# Side-chain changes in a minibinder against a DUF2442 protein

The target is a bacterial DUF2442 domain-containing protein. Its binding site is made largely of loops, with contributions from helices and strands, and presents a mixture of aromatic, aliphatic and acidic side chains.

Target sequence: MFLQIVDVEWGDRYRLRLWFSDGREGVADLAESVVEGVFEALQDVALFRQVRVDGELGTVQWPNGLDFAPEYLYFLAFREDGDLQEQFRQWGYLGNEVAVGGG

Starting binder, 77 residues: QTLFEKHTKKFEDFLKEHPDYEVVMAEARVSKSGKKYIFRALMKRKDPNKKLRSLRIRKIVDVNSETVTFRASRDPQ

Co-folded model of the target and the binder:
Amino acid sequence: MFLQIVDVEWGDRYRLRLWFSDGREGVADLAESVVEGVFEALQDVALFRQVRVDGELGTVQWPNGLDFAPEYLYFLAFREDGDLQEQFRQWGYLGNEVAVGGG
Amino acid sequence: QTLFEKHTKKFEDFLKEHPDYEVVMAEARVSKSGKKYIFRALMKRKDPNKKLRSLRIRKIVDVNSETVTFRASRDPQ
Repeated sequence: MFLQIVDVEWGDRYRLRLWFSDGREGVADLAESVVEGVFEALQDVALFRQVRVDGELGTVQWPNGLDFAPEYLYFLAFREDGDLQEQFRQWGYLGNEVAVGGG
Repeated sequence: QTLFEKHTKKFEDFLKEHPDYEVVMAEARVSKSGKKYIFRALMKRKDPNKKLRSLRIRKIVDVNSETVTFRASRDPQ
């Protein structure tokens, strides 16, 4: 079951408050997301804050045509929620190797 | 329904052409306005020895013009 983004609000810098189709709201911090490849254009905060929801697709989109998967943004917003860890693993955002491994 | 079913089959066939990835979830639906067919898939890499990456595939068909917009992308880690 795919998530949809119902609403979005720019907070500050690279943080977005998001409302999801499952009724949850949370804050996704995209500071590390905008340093990769094509997403580097979003480092311009004047562009970043122009984010909008596309109501037909249920996604956020920027004027330059970039978007992120709702599931990725949900992962960022609720990354520390213990009840969601298995779902994030099933989506492919968590593996068996990284943050869980002891050092 | 025939046009929608045609594009649904094409999308399913396309997903099968990604042997390095498994389908985590997929959907086919008509948009709320009825103006678009929306196809999405979230896939993850099968090989446990490779870095995890989600592959996101989206196909949107404009019902009236039959124009197809297609994207395949990886999400940032």

All structures and binding effects described here come from calculation, not experiment.

The binder faces the site with three strands and nearby loops. Strand 1 lies against target Met1, Phe2, Glu71 and Trp91. Strand 2 reaches from target Leu57 to Gly92, and strand 3 meets target Leu57, Asp67, Phe68, Ala69 and Trp91. Each mutant is made from, and compared with, the best design so far, called the reference. Changes are always in the binder, and target residues are labelled as such.

## 1. Lys44 to Asn

Lys44, on strand 2, rests against target Gly92. With Asn in its place, predicted binding is about the same, and the starting design remains the reference.

Asn44 hydrogen-bonds to the backbone of target Gln90. Elsewhere, binder Arg40 and Arg56 gain hydrogen bonds to the target backbone, while the latter loses its salt bridge to target Asp67. Gains and losses may roughly cancel.

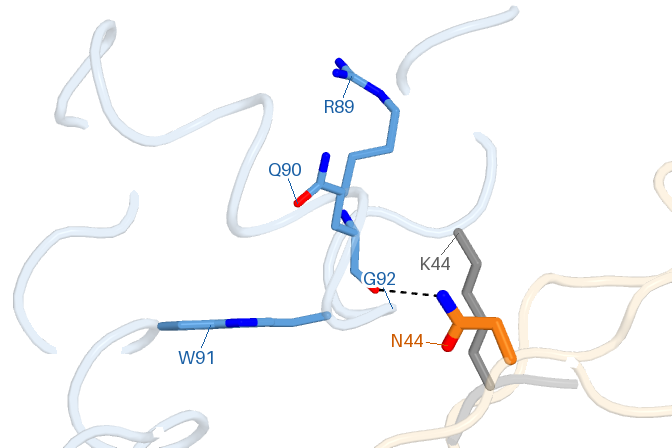
Lys44 to Asn, with the old side chain in gray, the new one in orange, and target Arg89, Gln90, Trp91 and Gly92 in blue. Dashes in these pictures mark polar contacts in a single prediction; a bond that most other predictions lack is treated as absent in the text.

## 2. Arg29 to Gln

Arg29, on strand 1, only grazes target Gln4, Glu56 and Leu57. The Gln mutant ranks lower.

The calculation gives no reliable structure for this complex. Despite its slight contact, the arginine may supply a useful positive charge near target Glu56.

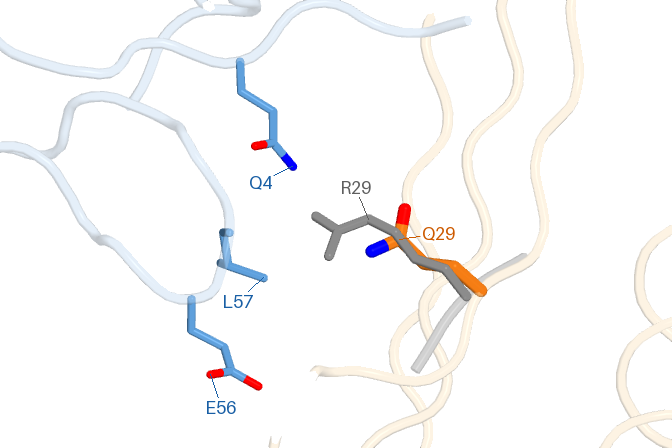
Arg29 to Gln, with target Gln4, Glu56 and Leu57.

## 3. Leu42 to Ser

Leu42, on strand 2, lies against target Trp91. Computed binding goes down when it becomes Ser.

The binder's placement is now uncertain. A small polar side chain probably cannot cover the tryptophan ring as leucine does.

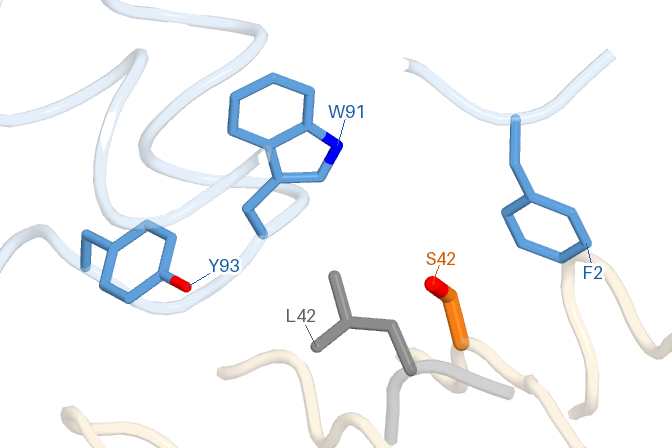
Leu42 to Ser, with target Phe2, Trp91 and Tyr93.

## 4. Arg74 to Pro

Arg74, in the loop at the binder's C terminus, brushes target Phe39. Pro leaves predicted affinity essentially unchanged and is not kept.

The proline makes the same marginal contact. Binder Arg29 gains a hydrogen bond to the backbone of target Glu56, and the backbone of binder Pro76 gains one to target Tyr72, without evident benefit.

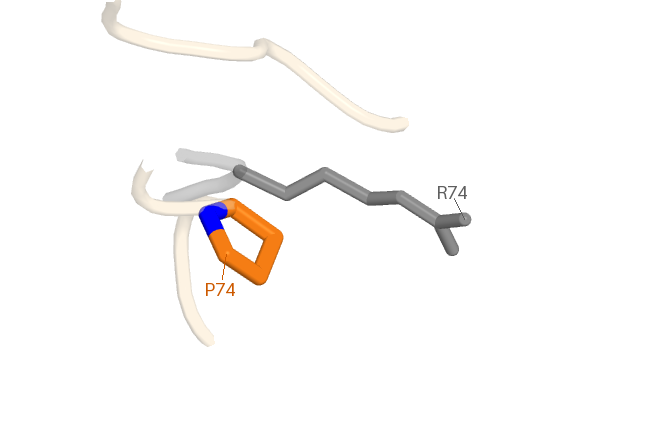
Arg74 to Pro, with no target residue near enough to be drawn.

## 5. Lys44 to Tyr

Here an aromatic ring replaces the strand 2 lysine that contacts target Gly92. The change is disfavored by the calculation.

No dependable binding geometry emerges. Since Asn is tolerated here, the ring's bulk is a likelier cause than the loss of charge.

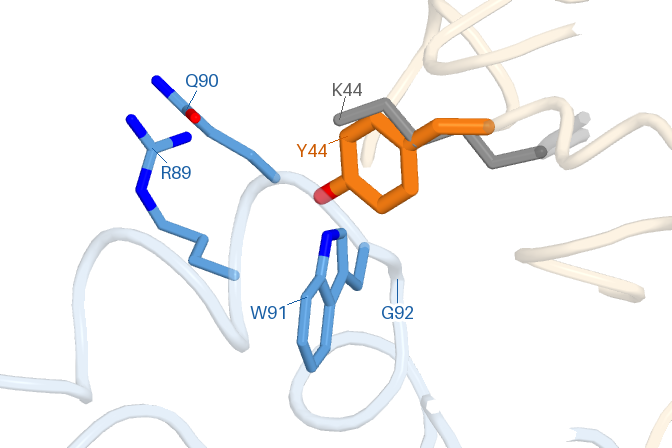
Lys44 to Tyr, with target Arg89, Gln90, Trp91 and Gly92.

## 6. Ser54 to Val

Ser54, on strand 3, hydrogen-bonds to the backbone of target Trp91. With Val, predicted binding is far stronger, and this mutant becomes the reference.

Val54 packs against target Gly92 and Tyr93. Binder Leu42 also reaches target Glu71, and binder Lys44 hydrogen-bonds to the backbone of target Gln90. A compact nonpolar contact appears to be worth more here than the hydroxyl's hydrogen bond, and valine's preference for strands may help.

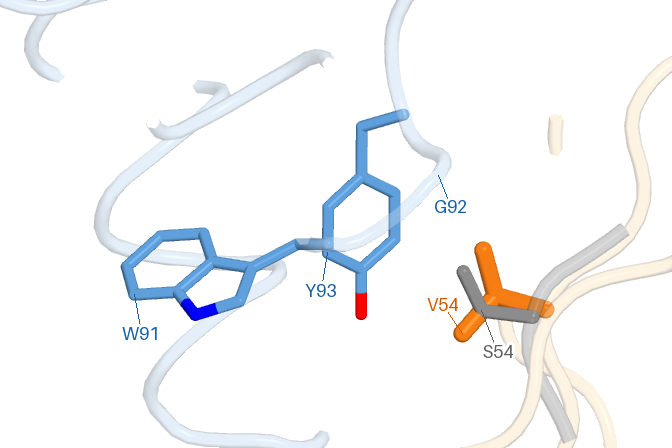
Ser54 to Val, with target Trp91, Gly92 and Tyr93.

## 7. Lys36 to Arg

Lys36, on strand 2, makes only slight contact with target Glu56. Predicted affinity is lower with Arg, so the lysine stays.

Arg36 forms salt bridges with target Asp54 and Glu56, and binder Asp75 gains packing against target Tyr93. These apparently useful contacts do not explain the result.

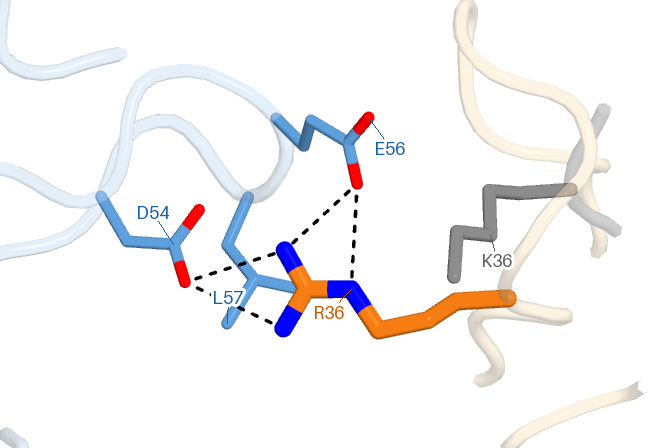
Lys36 to Arg, with target Asp54, Glu56 and Leu57.

## 8. Arg74 to Pro

Arg74, still at the fringe of target Phe39, is now changed to Pro in the presence of Val54. This mutant ranks lower.

Pro74 has no persistent target contact. Binder Leu42 loses target Glu71, and binder Leu52 loses target Leu94 and Gly95. Proline's restricted backbone may shift the binder in a way that this reference tolerates less well than the starting design does.

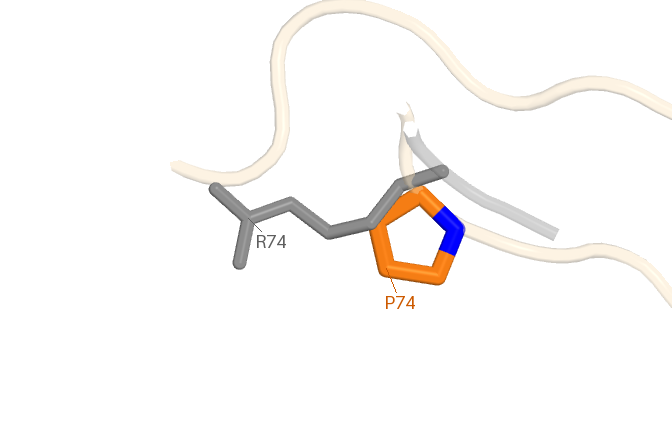
Arg74 to Pro, with no target residue within drawing range.

## 9. Leu52 to Met and Val54 to Trp

Leu52, in the loop before strand 3, contacts target Leu94 and Gly95, while Val54 sits against target Gly92 and Tyr93. When they become Met and Trp, computed binding goes down sharply.

The complex cannot be modelled with confidence. Tryptophan may be too large for the space valine fills, but its effect cannot be separated from that of methionine.

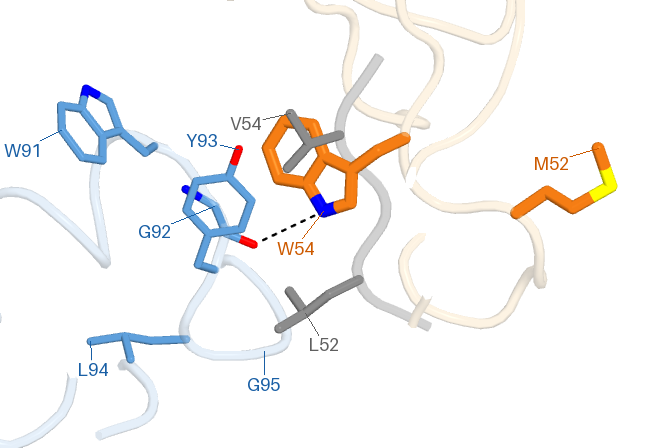
Leu52 to Met and Val54 to Trp, with target Trp91, Gly92, Tyr93, Leu94 and Gly95.

## 10. Met25 to Tyr and Asp75 to Pro

Met25, on strand 1, touches target Met1, Phe2 and Glu71. Asp75, in the C-terminal loop, lies against target Tyr72 and hydrogen-bonds to target Tyr93. The double change is strongly disfavored by the calculation.

There is no trustworthy pose to inspect. Tyr may fit less readily than flexible Met, and Pro cannot make the hydrogen bonds of a carboxylate. Either or both could be responsible.

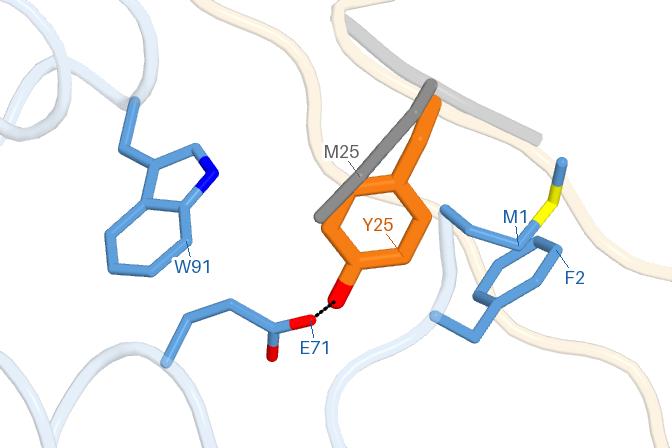
Met25 to Tyr, with target Met1, Phe2, Glu71 and Trp91.

## 11. Ser33 to Arg

Binder Ser33, in the loop between strands 1 and 2, hydrogen-bonds to target Glu56. Predicted binding is weaker with Arg.

Arg33 finds no stable partner, although binder Lys36 and Arg71 gain salt bridges to target Glu56 and Asp67, respectively. A short, well-placed hydroxyl seems to serve this loop better than a long charged side chain.

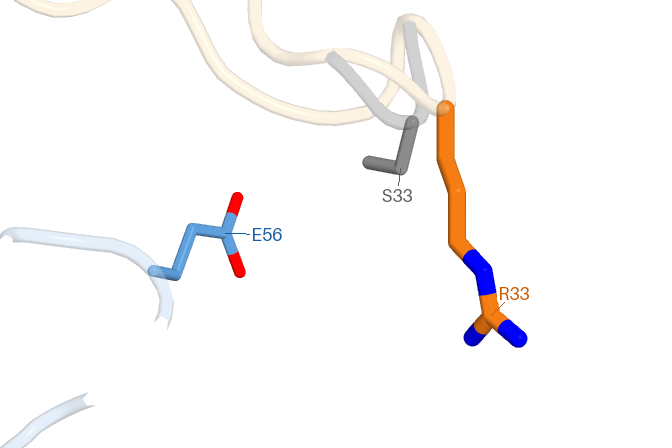
Ser33 to Arg, with target Glu56.

## 12. Ser73 to Thr

Ser73, in the C-terminal loop, has no consistent contact with the target. The Thr mutant ranks about level with the reference and is not carried forward.

Thr73 reaches target Phe39, and binder Asp75 packs against target Tyr93. The added methyl group probably buries too little surface to matter.

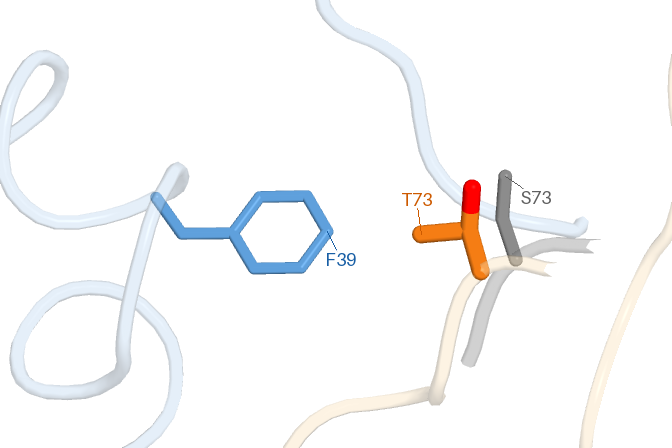
Ser73 to Thr, with target Phe39.

## 13. Lys44 to Tyr

In the Val54 reference, Lys44 contacts target Gly92 and hydrogen-bonds to the backbone of target Arg89 and Gln90. With Tyr, predicted affinity is much lower.

Tyr44 lacks those hydrogen bonds and scarcely reaches target Gly92. Binder Val24, Met25 and Leu52 also lose contact with target Trp91, Glu71 and Leu94, respectively. As in mutant 5, the ring seems to fit poorly, and it may disturb the surrounding packing.

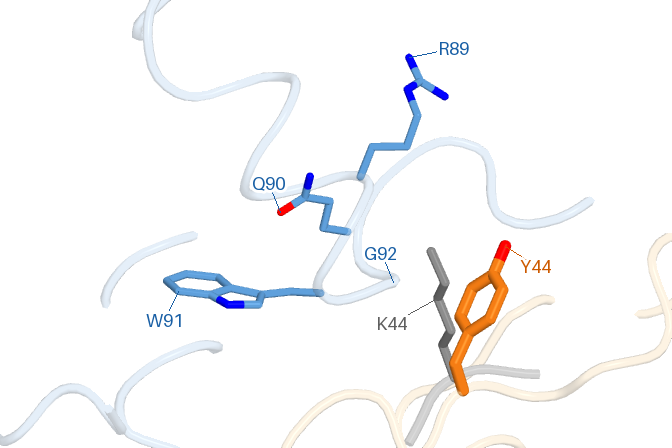
Lys44 to Tyr, beside target Arg89, Gln90, Trp91 and Gly92.

## 14. Leu52 to Pro and Arg56 to Ser

Loop residue Leu52 touches target Leu94 and Gly95. Arg56, on strand 3, lies across target Asp67, Phe68 and Ala69, bonding to both the carboxylate and the backbone of that aspartate. Computed binding goes up, and both changes enter the reference.

Pro52 retains contact with target Leu94, while Ser56 only skims target Ala69 and Tyr93. Binder Arg71 makes a salt bridge to target Asp67, perhaps compensating for the missing arginine. Proline may stiffen the loop, or serine may relieve crowding among positive charges, but neither change is tested alone.

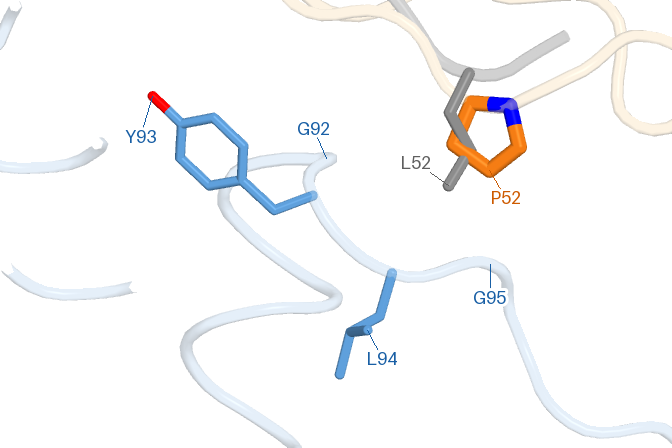
Leu52 to Pro, with target Gly92, Tyr93, Leu94 and Gly95.

## 15. Val54 to Ile

Ile adds one carbon to Val54, the strand 3 residue that rests on target Gly92 and Tyr93. Predicted binding is far weaker.

Ile54 touches the same residues, so the contacts offer no explanation. One inference, compatible with mutant 9, is that the position has no room beyond valine.

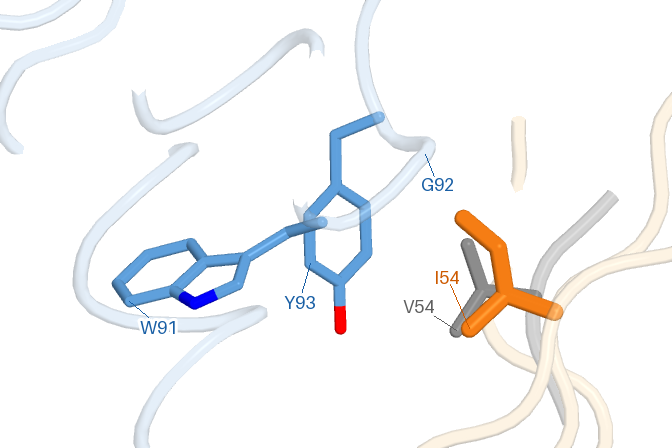
Val54 to Ile, with target Trp91, Gly92 and Tyr93.

## 16. Lys36 to Arg

Lys36, still in glancing contact with target Glu56, is changed to Arg in the reference carrying Pro52 and Ser56. Predicted affinity is higher, and the mutant becomes the reference.

Arg36 forms salt bridges with target Asp54 and Glu56 and packs against the latter. Binder Ile38 shifts from target Leu57 to Glu56, binder Arg58 gains packing with target Leu57 and Phe68, and binder Arg71 loses its salt bridge. Arg36 has the same salt-bridge partners in mutant 7, so the benefit depends on the changes at binder positions 52 and 56, one or both of which may let the strands settle differently.

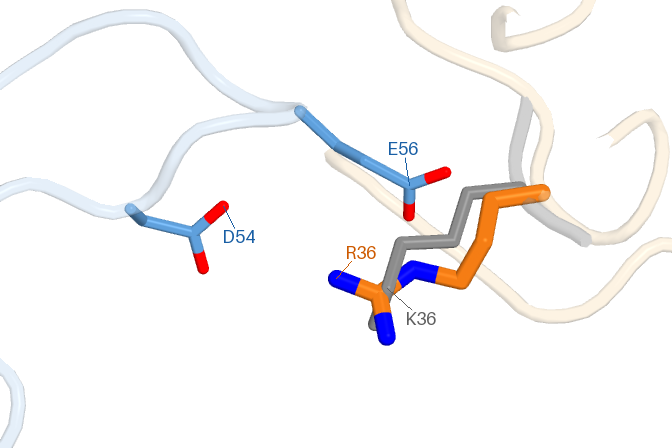
Lys36 to Arg, with target Asp54 and Glu56.

## 17. Pro52 to Leu and Arg58 to Trp

Loop residue Pro52 contacts target Leu94. Arg58, on strand 3, lies against target Leu57, Asp67, Phe68 and Ala69 and forms a salt bridge with the aspartate. The double mutant ranks far lower.

Leu52 regains target Gly95. Trp58 contacts target Leu57, Ala69 and Pro70 but cannot form a salt bridge. Binder Ser31 loses its hydrogen bond to target Glu56, and binder Arg36 its salt bridge to target Asp54. The loss of these polar pairings is a plausible cause, though the return to Leu52 may contribute.

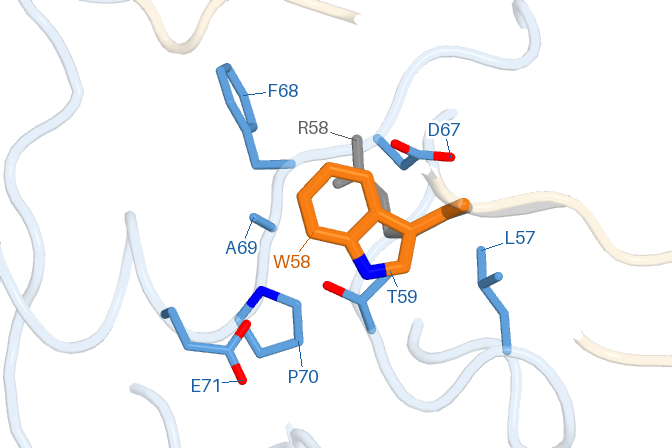
Arg58 to Trp, with target Leu57, Thr59, Asp67, Phe68, Ala69, Pro70 and Glu71.

## The best design and what the target wants

Mutant 16 is the best of the series, carrying Lys36 to Arg, Leu52 to Pro, Ser54 to Val and Arg56 to Ser. Its predicted binding is far stronger than that of the starting design, and its interface is modelled with confidence.

Final sequence: QTLFEKHTKKFEDFLKEHPDYEVVMAEARVSKSGKRYIFRALMKRKDPNKKPRVLSIRKIVDVNSETVTFRASRDPQ

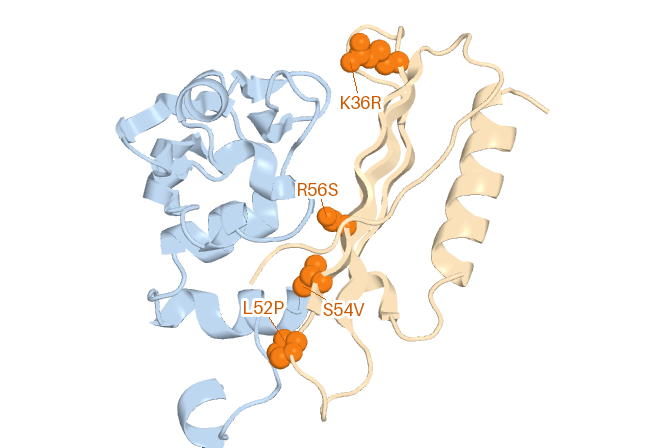
The final complex, with the target in pale blue, the binder in pale orange, and side chains that differ from the start as orange spheres.

The predictions favor closely fitted nonpolar side chains against the target segment from Trp91 to Leu94. Val at binder position 54 gives the clearest gain, and Leu is preferred to Ser at 42. Pro52 and Ser56 are favored as a pair. Binder Met25 covers the target's N terminus, and binder Asp75 and Pro76 meet the aromatic patch around target Tyr72, although their individual contributions are untested.

At the acidic parts of the site, the predictions favor well-placed hydrogen-bond donors and positive charges. Binder Ser33 and Arg29 are preferred near target Glu56, and the best design keeps Arg58 against target Asp67. Binder Arg36 pairs with target Asp54 and Glu56 but is favored only alongside Pro52 and Ser56.

The calculation argues against Ile at binder position 54, Tyr at 44, Arg at 33 and, once Val54 is present, Pro at 74. Double changes that put a large aromatic side chain at 25, 54 or 58 are also strongly disfavored. Across this site, predicted binding appears to depend more on how well a side chain fits among its neighbors than on added bulk or extra contacts.